Design review of an antibody Fv against a Bacillaceae FIMAH domain-containing protein

The binder covered a largely helical surface of a FIMAH domain-containing protein from Bacillaceae, where acidic and basic side chains lay among polar and hydrophobic ones. Every structure and effect described here was predicted by computation, and none was checked by experiment.

Target sequence: MKVLVEDFEEAGEFTSDNAAHSLNMHLTAVERFENQEAAEKVINHMNSFKLLLDQQKDNELISENAYETLQSASDILIDQWE

Starting Fv: VH: DVQLQESGPSLVKPSQTLSLTCSVTGDDITDFKSSWIRKFPGNRLEYMGYVNFDGSLGYNPSLKSRISITRDTSKNQYYLDLNSVTTEDTATYYCANDLPQYWGQGTLVTVSA VL: DIVLTQSPATLSVTPGNSVSLSCRASQSVSNYFHWYQQKSHESPRLLIKYASRRNSGIPSRFSGSGSGTDFTLSINSVETEDFGMYFCQQGASTISTFGGGTKLEIK

Modelled complex:
Amino acid sequence: MKVLVEDFEEAGEFTSDNAAHSLNMHLTAVERFENQEAAEKVINHMNSFKLLLDQQKDNELISENAYETLQSASDILIDQWE
Amino acid sequence: DVQLQESGPSLVKPSQTLSLTCSVTGDDITDFKSSWIRKFPGNRLEYMGYVNFDGSLGYNPSLKSRISITRDTSKNQYYLDLNSVTTEDTATYYCANDLPQYWGQGTLVTVSA
Amino acid sequence: DIVLTQSPATLSVTPGNSVSLSCRASQSVSNYFHWYQQKSHESPRLLIKYASRRNSGIPSRFSGSGSGTDFTLSINSVETEDFGMYFCQQGASTISTFGGGTKLEIK
């Protein structure tokens, strides 16, 4: 998922560098929890990531395309850890 | 399982600063959101603020000029400072993690002359 | 602020009967919504997270439903240890808010 965020950033799908950076900080924590096989932490942090996406969309910081793609990928990841 | 324990004074005089410590065991405070929540007489809960896993802060606007939340990751502790207290700040203070997921035992702080 | 209105304020129930507790948000909170139990002289306990997901260790007689603005906590076949306060919480805002609570008491 971090590669997706970086690709969208390079494509200009975010209106600020802080928006992409905030998403990547969450995903860095999730990667650590994935490596620890900490399912509850993965799910909790991915739900926080989804909330941050909703907030960025509401504040016009992220394109509809990047928003929908990242939300779908988040749901798939949560389902894998449930 | 995460365990959280509040510590600090039970009695504070008006105009002073209320300072509390939350000691956390069983998990790392850099892995979750660390919150302070208080319960007033009459069962009203108020979310006071947080320090997130990454060190970012959020404060309740009603407290923003008076509240400070800090942490010491080497001690796995985080702290509440509430300045200029009045009798209206009398409450049970809880530290809590994430949603919250786990809550401390709570500590009653009375503000009285 | 997002205001959460819990109803009823007090529910009297005979053990063995089922109850539903209501919480309404002043604006949509999606599923960023949680339920807590607090018994006398204890700290709150997370029951239901994200509207419908039961927290680990919570008995199956507890269930949550709803999304957006209207949420319900259901307790099937109330047991004596279930009496106490129940609070709802929204996690959609940067700073969370709580409902005023519902007291579940023995009839």

Binder residues carry H: for the heavy chain or L: for the light chain, while bare names such as H45 and L51 belong to the target. Numbering runs sequentially along each chain and follows no antibody scheme. Each mutant was built from, and compared with, the best design at that point, called the reference.

The first mutant carried H:D27E, lengthening a CDR-H1 aspartate that formed a salt bridge with K41. It was expected to bind less avidly than the reference and was dropped. The glutamate could not be placed reliably. Since the charge was unchanged, the extra methylene may have suited the local geometry poorly.

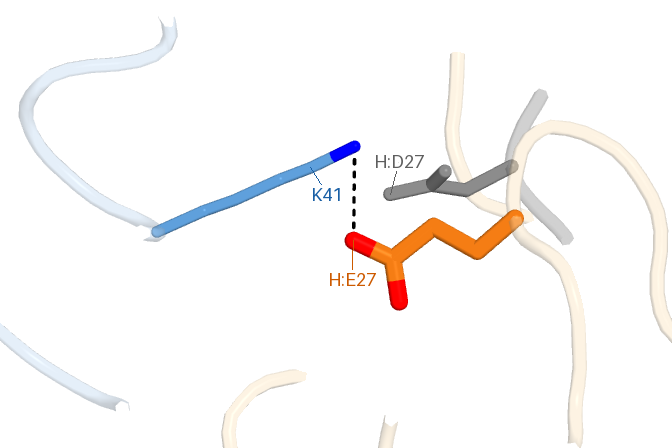
H:D27E is shown beside K41, with the old side chain in gray, the new one in orange and the target in blue. Throughout, dashed lines are the polar contacts of just the one model drawn; the text counts only contacts that most of the models share.

L:R53M replaced a CDR-L2 arginine that lay against I43 and paired with E82. The swap was predicted to roughly preserve affinity, and the reference stood. Methionine touched both I43 and E82, while H:Q101 gained contact with E40. The salt bridge seemed dispensable, or else the added packing offset its loss.

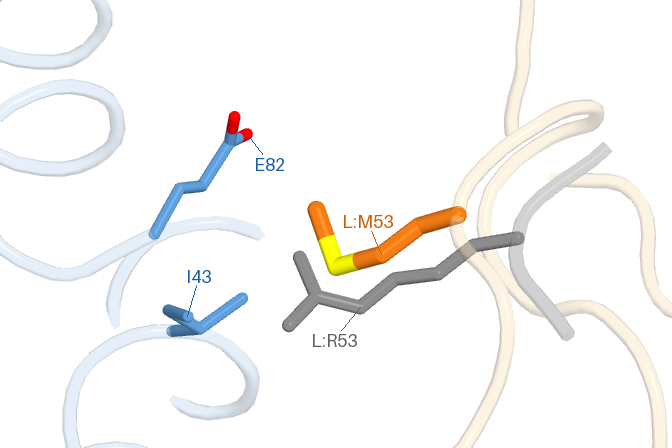
L:R53M is shown with target residues I43 and E82.

H:D31Q altered a CDR-H1 aspartate that formed salt bridges with R32 and K41, rested against F33 and made a backbone hydrogen bond to H45. The computed outcome was a steep decline in binding, and the swap was discarded. No dependable geometry emerged. Glutamine is polar but neutral, so the likely cost was the loss of a negative charge between two basic side chains.

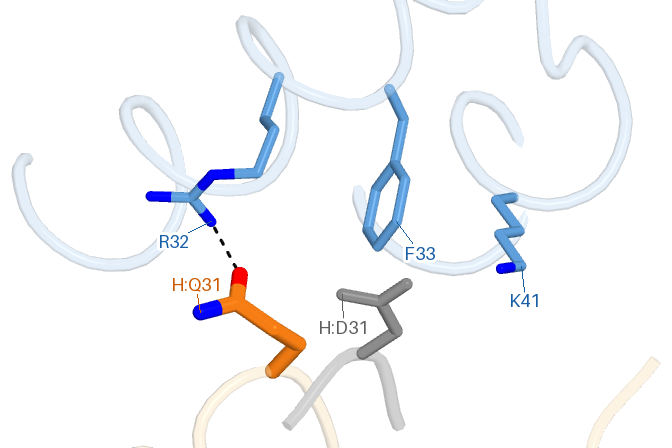
H:D31Q is shown with target residues R32, F33 and K41.

L:Y32F removed the hydroxyl from a CDR-L1 tyrosine that leaned on L51 and hydrogen-bonded to both the L51 backbone and D54. As a result, much of the predicted affinity was lost, and the reference stayed. The new contacts were uncertain, but because the two residues differ only by that hydroxyl, its hydrogen bonds probably mattered.

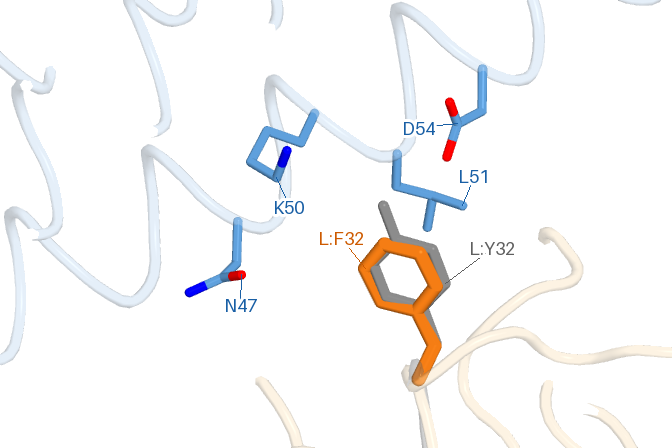
L:Y32F is overlaid on the earlier design's pose, near N47, K50, L51 and D54.

L:Y50R exchanged a CDR-L2 tyrosine that rested against N47. This mutant was expected to bind far less avidly than the reference and was set aside. The arginine had no trustworthy position, so contacts could not explain the result. A flexible cation may have been a poor substitute for a flat ring.

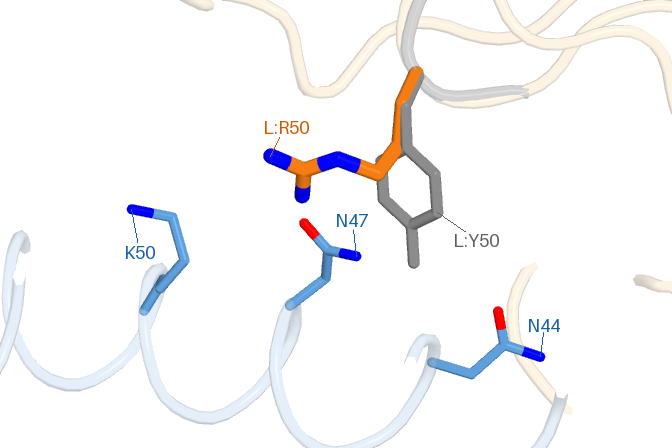
L:Y50R is overlaid on the earlier design's pose, near N44, N47 and K50.

H:D31L put leucine in place of the aspartate that engaged R32, F33, K41 and H45. Compared with the reference, it was predicted to reduce affinity sharply and was not kept. Its placement was unresolved. Leucine resembles aspartate in shape, so this result, together with the glutamine one, suggested that the site depended on charge.

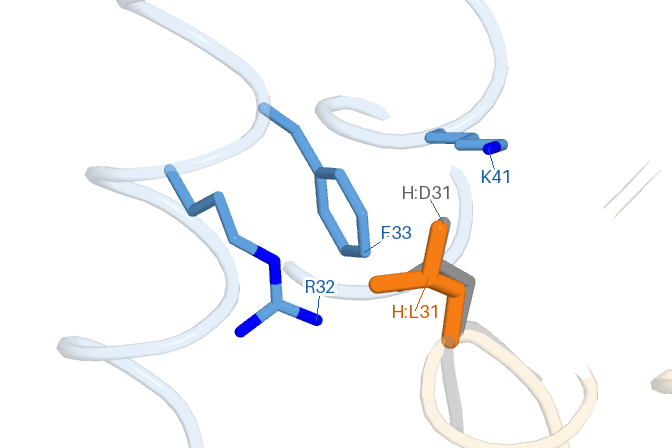
H:D31L is overlaid on the earlier design's pose, near R32, F33 and K41.

H:F53L/L:Y32W changed the CDR-H2 phenylalanine nestled among M25, H26, A29 and H45, along with the tyrosine at L51 and D54. The modelled outcome was a large decline in binding, and neither swap was retained. Neither new residue could be located with confidence. Leucine may have underfilled its site, or tryptophan may have been unable to reproduce the hydroxyl's bonds, but the effects could not be separated.

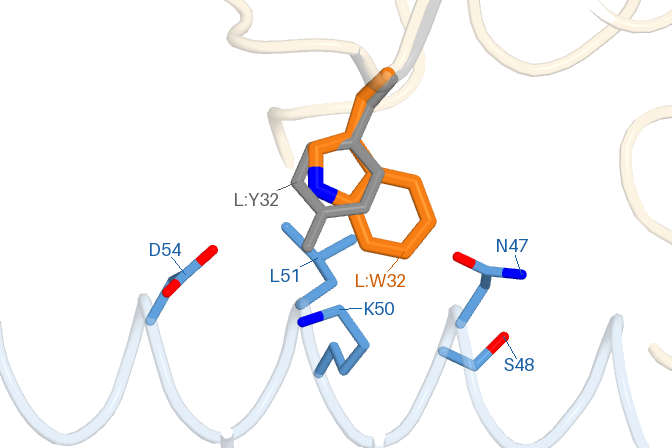
L:Y32W is overlaid on the earlier design's pose, near N47, S48, K50, L51 and D54.

H:D27E/L:N55Q lengthened both the aspartate paired with K41 and a CDR-L2 asparagine that only grazed E40. Predicted affinity was lost as a result, and the reference remained. The model gave no reliable contacts for either residue. The outcome resembled that of H:D27E alone, so the glutamine offered no evident rescue.

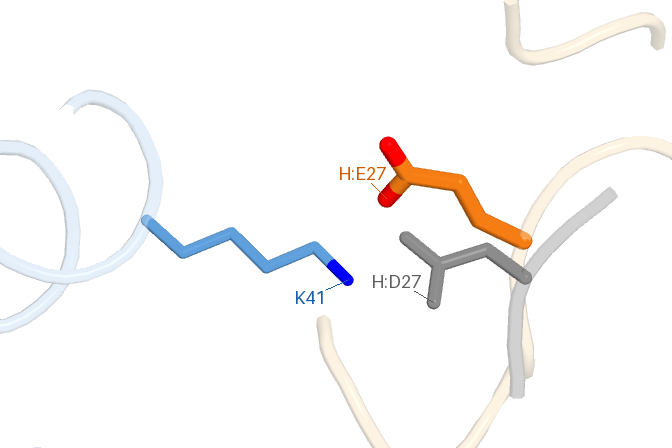
The H:D27E swap of this double mutant is shown beside K41.

H:T30S/L:Y32L trimmed a CDR-H1 threonine at the fringe of R32 and replaced the tyrosine bonded to L51 and D54. The mutant was expected to bind much less avidly than the reference and was discarded. Its arrangement was uncertain. Lost hydrogen bonding at L:32 would fit the phenylalanine result, although a contribution from the serine could not be excluded.

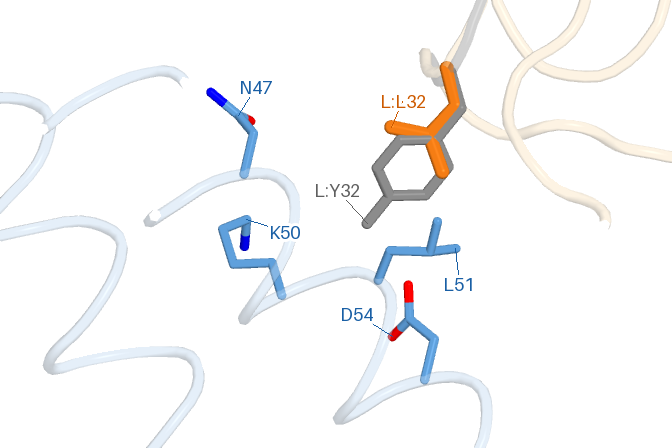
L:Y32L is overlaid on the earlier design's pose, near N47, K50, L51 and D54.

L:Y32Q substituted an amide for the same tyrosine beside L51 and D54. It was predicted to leave affinity about level with the reference and was not adopted. Glutamine kept contact with L51 and hydrogen-bonded to N47, while L:Y50 gained a hydrogen bond to N44. The ring therefore seemed optional, provided the side chain could both touch L51 and find a polar partner.

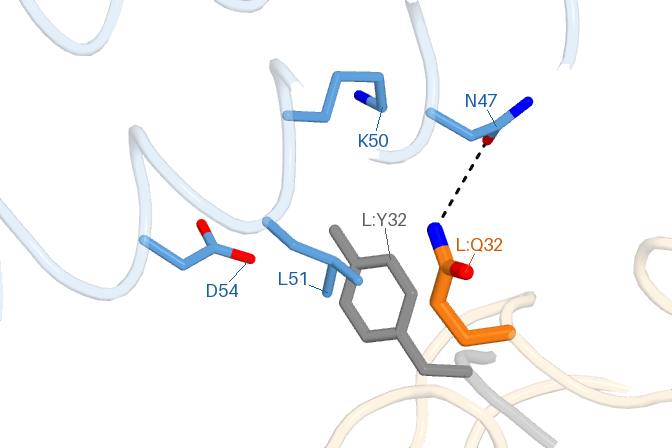
L:Y32Q is shown with target residues N47, K50, L51 and D54.

H:D54Y placed an aromatic ring where a CDR-H2 aspartate touched M25. The computed outcome was a decline in binding, so the aspartate stayed. The tyrosine had no well-defined position, leaving the cause open. Aromatic rings often sit well against methionine, but this one may have been too bulky next to H:F53.

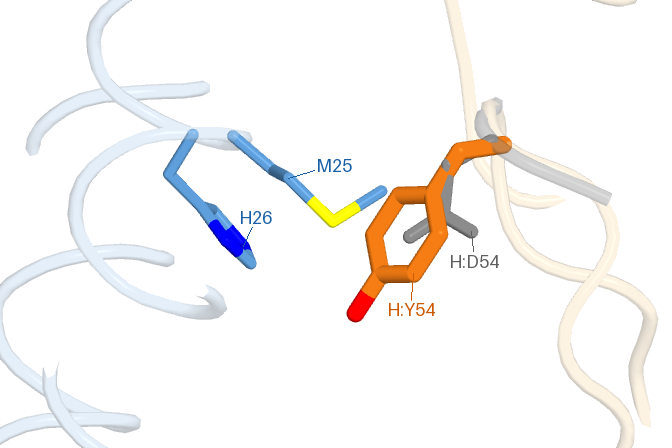
H:D54Y is shown with target residues M25 and H26.

H:D98R/L:S30K replaced a CDR-H3 aspartate that scarcely reached N44 and a CDR-L1 serine with no persistent target contact. A large amount of predicted affinity was gained, and this mutant became the reference. H:R98 formed a salt bridge with E40, while L:K30 lay along D54 and paired with both D54 and D58. Elsewhere, H:F32 settled against K41, N44 and H45, and H:D27 lost its bridge to K41. Long cationic side chains reaching the target's acids probably explained the gain, though neither swap was tried alone.

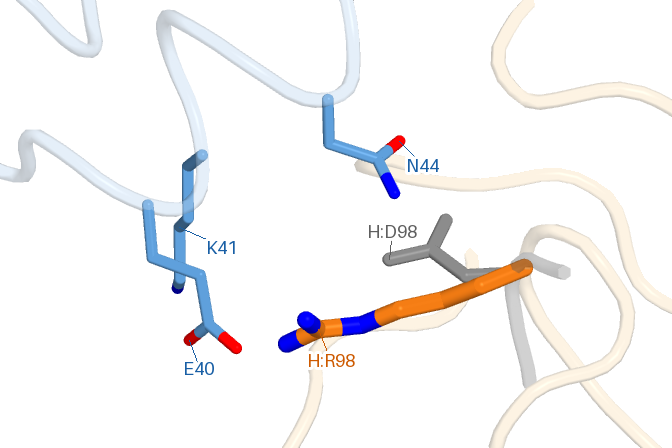
H:D98R is shown with target residues E40, K41 and N44.

L:A92Y enlarged a CDR-L3 alanine that made a backbone hydrogen bond to Q55. The mutant was expected to bind more avidly than the reference and took its place. Tyrosine kept the backbone bond, lay against Q55 and added a hydrogen bond to D58, although L:K30 lost its bridge to D54. The ring and hydroxyl apparently used surface that alanine could not reach.

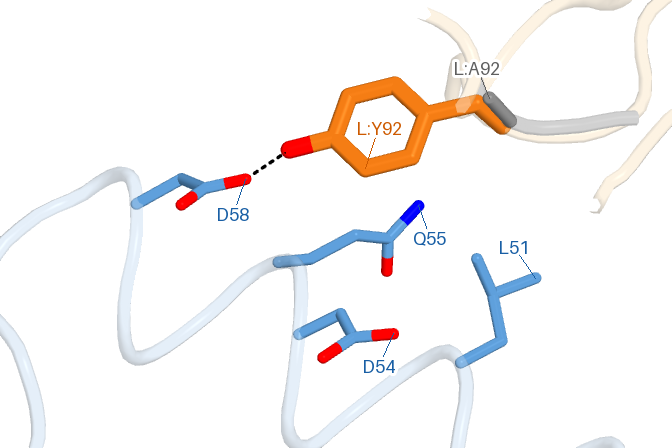
L:A92Y is shown with target residues L51, D54, Q55 and D58.

L:Y92R then exchanged that tyrosine, with its contacts to Q55 and D58, for arginine. The swap was predicted to reduce affinity, and tyrosine was retained. Arginine held the backbone bond and formed a salt bridge with D58, but gave up the packing against Q55. Meanwhile, L:K30 switched its bridge from D58 to D54. The added charge seemed to compete for an acid that already had a partner, without repaying the loss of the ring.

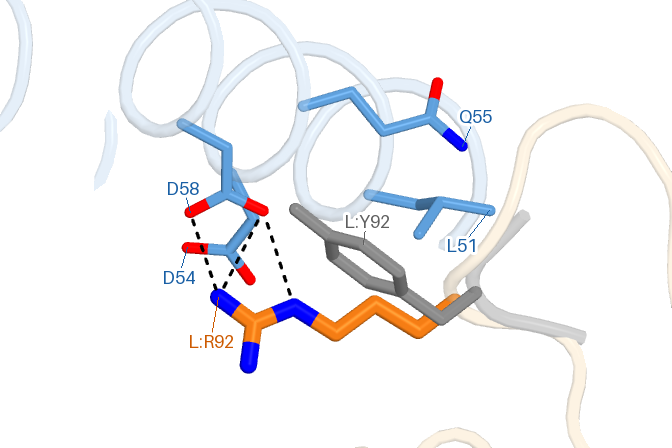
L:Y92R is shown with target residues L51, D54, Q55 and D58.

H:D27E/H:F32E changed two CDR-H1 residues, the aspartate that by now only brushed K41 and the phenylalanine lying against K41, N44 and H45. The modelled outcome was an improvement in binding, and the pair entered the reference. H:E27 lay against K41 and restored the salt bridge, while H:E32 touched N44 and hydrogen-bonded to it. H:D31 also gained packing against K41, as did H:D54 against M25. A more acidic loop plausibly suited this basic patch. Because H:D27E had been unfavorable in the starting design, any benefit from it probably depended on H:E32 or on the intervening swaps.

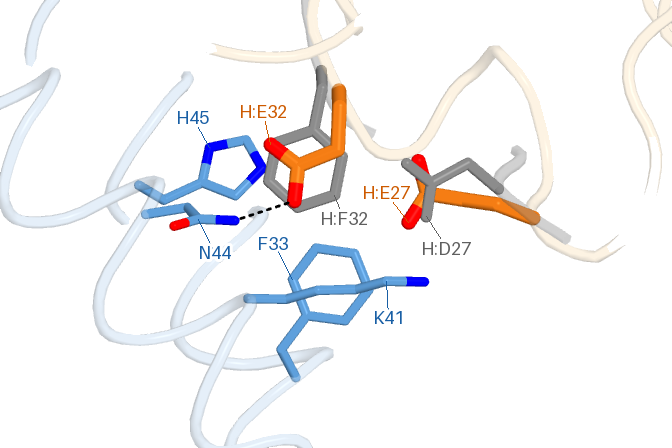
H:D27E/H:F32E is shown with target residues F33, K41, N44 and H45.

L:Y32F/L:G91L altered a CDR-L3 glycine at the margin of L51 together with the CDR-L1 tyrosine. That tyrosine now rested on L51 and D54 and hydrogen-bonded to D54 and the backbones of K50 and L51. Predicted affinity fell greatly as a result, and the pair was rejected. Phenylalanine kept the packing but made none of the hydrogen bonds, and leucine still hardly met L51. L:Y92 gained contact with L51, while H:E32 lost its packing against N44. Given the earlier result for L:Y32F alone, the missing hydroxyl was the likeliest cause.

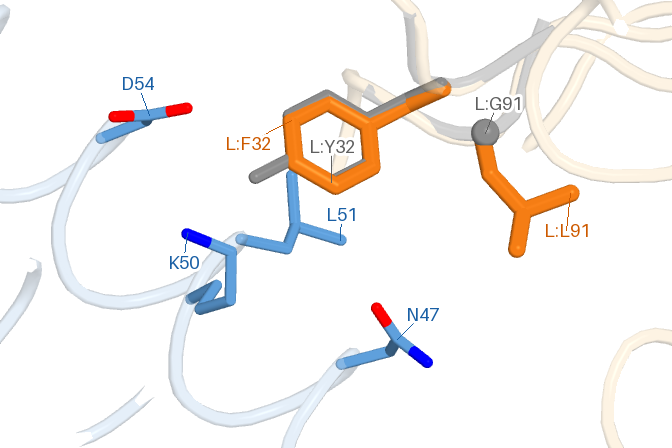
L:Y32F/L:G91L is shown with target residues N47, K50, L51 and D54.

L:K30R/L:S93L replaced the lysine that touched D54 and paired with D58, plus a CDR-L3 serine that skimmed Q55. The mutant was expected to bind about as avidly as the reference and was not carried forward. Arginine bridged both D54 and D58, while leucine remained peripheral to Q55. Either cation appeared to serve at L:30, and the extra bridge brought no evident net gain in this pairing.

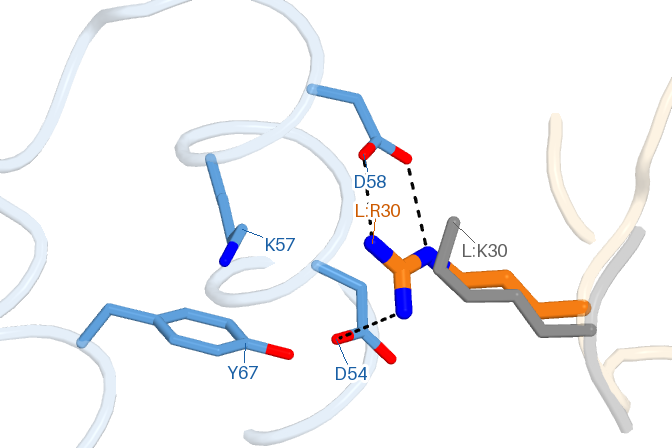
L:K30R is shown with target residues D54, K57, D58 and Y67.

L:G91S added a small polar side chain to the glycine at the edge of L51. It was predicted to preserve affinity, more or less, and the reference was unchanged. Serine likewise made only glancing contact with L51, which suggested that it was tolerated but had little to engage.

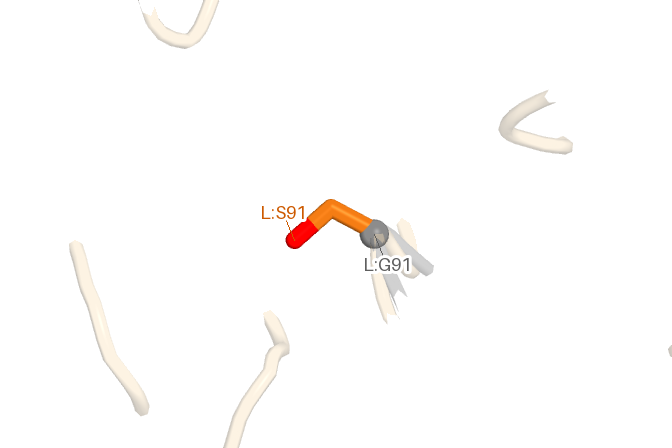
L:G91S is shown with no target residue near enough to be drawn.

The best design overall combined H:D27E/H:F32E/H:D98R with L:S30K/L:A92Y. It was predicted to bind far better than the starting Fv, and its interface was modelled with confidence.

Final Fv: VH: DVQLQESGPSLVKPSQTLSLTCSVTGEDITDEKSSWIRKFPGNRLEYMGYVNFDGSLGYNPSLKSRISITRDTSKNQYYLDLNSVTTEDTATYYCANRLPQYWGQGTLVTVSA VL: DIVLTQSPATLSVTPGNSVSLSCRASQSVKNYFHWYQQKSHESPRLLIKYASRRNSGIPSRFSGSGSGTDFTLSINSVETEDFGMYFCQQGYSTISTFGGGTKLEIK

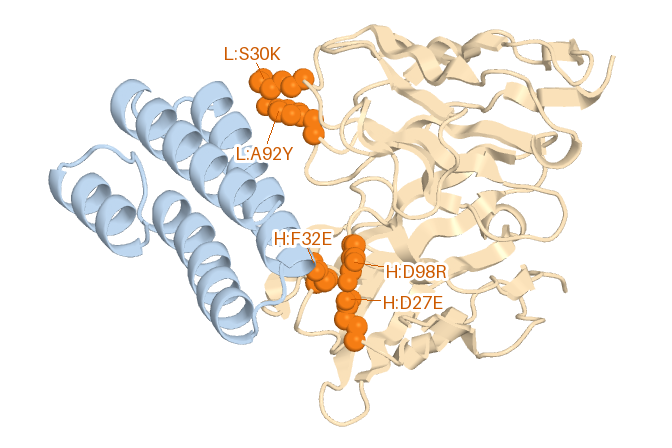
The final complex is shown with the target in pale blue, the binder in pale orange and the side chains that differ from the start as orange spheres.

The predictions favored a binder that matched the target's charges patch by patch. On the basic side, that meant an acidic CDR-H1, with H:D31 between R32 and K41, and with H:E27 at K41 and H:E32 at N44 introduced together. On the acidic side, it meant long cations, namely H:R98 at E40 and lysine or arginine at L:30 near D54 and D58. Rings supplied packing through H:F53 among M25, H26, A29 and H45, L:Y50 at N47, and L:Y92 at Q55, where the tyrosine also hydrogen-bonded to D58. At L:32, the preference was for a side chain that both touched L51 and made a hydrogen bond, as tyrosine did and as glutamine did in the starting design.

The predictions argued against neutralizing H:D31, placing a purely hydrophobic residue at L:32, putting arginine at L:50 or L:92, or putting tyrosine at H:54. They were more tolerant of the swaps L:R53M and L:G91S, and of L:S93L alongside L:K30R. An added salt bridge alone was no assurance of higher predicted affinity, particularly where it came at the expense of a well-seated ring.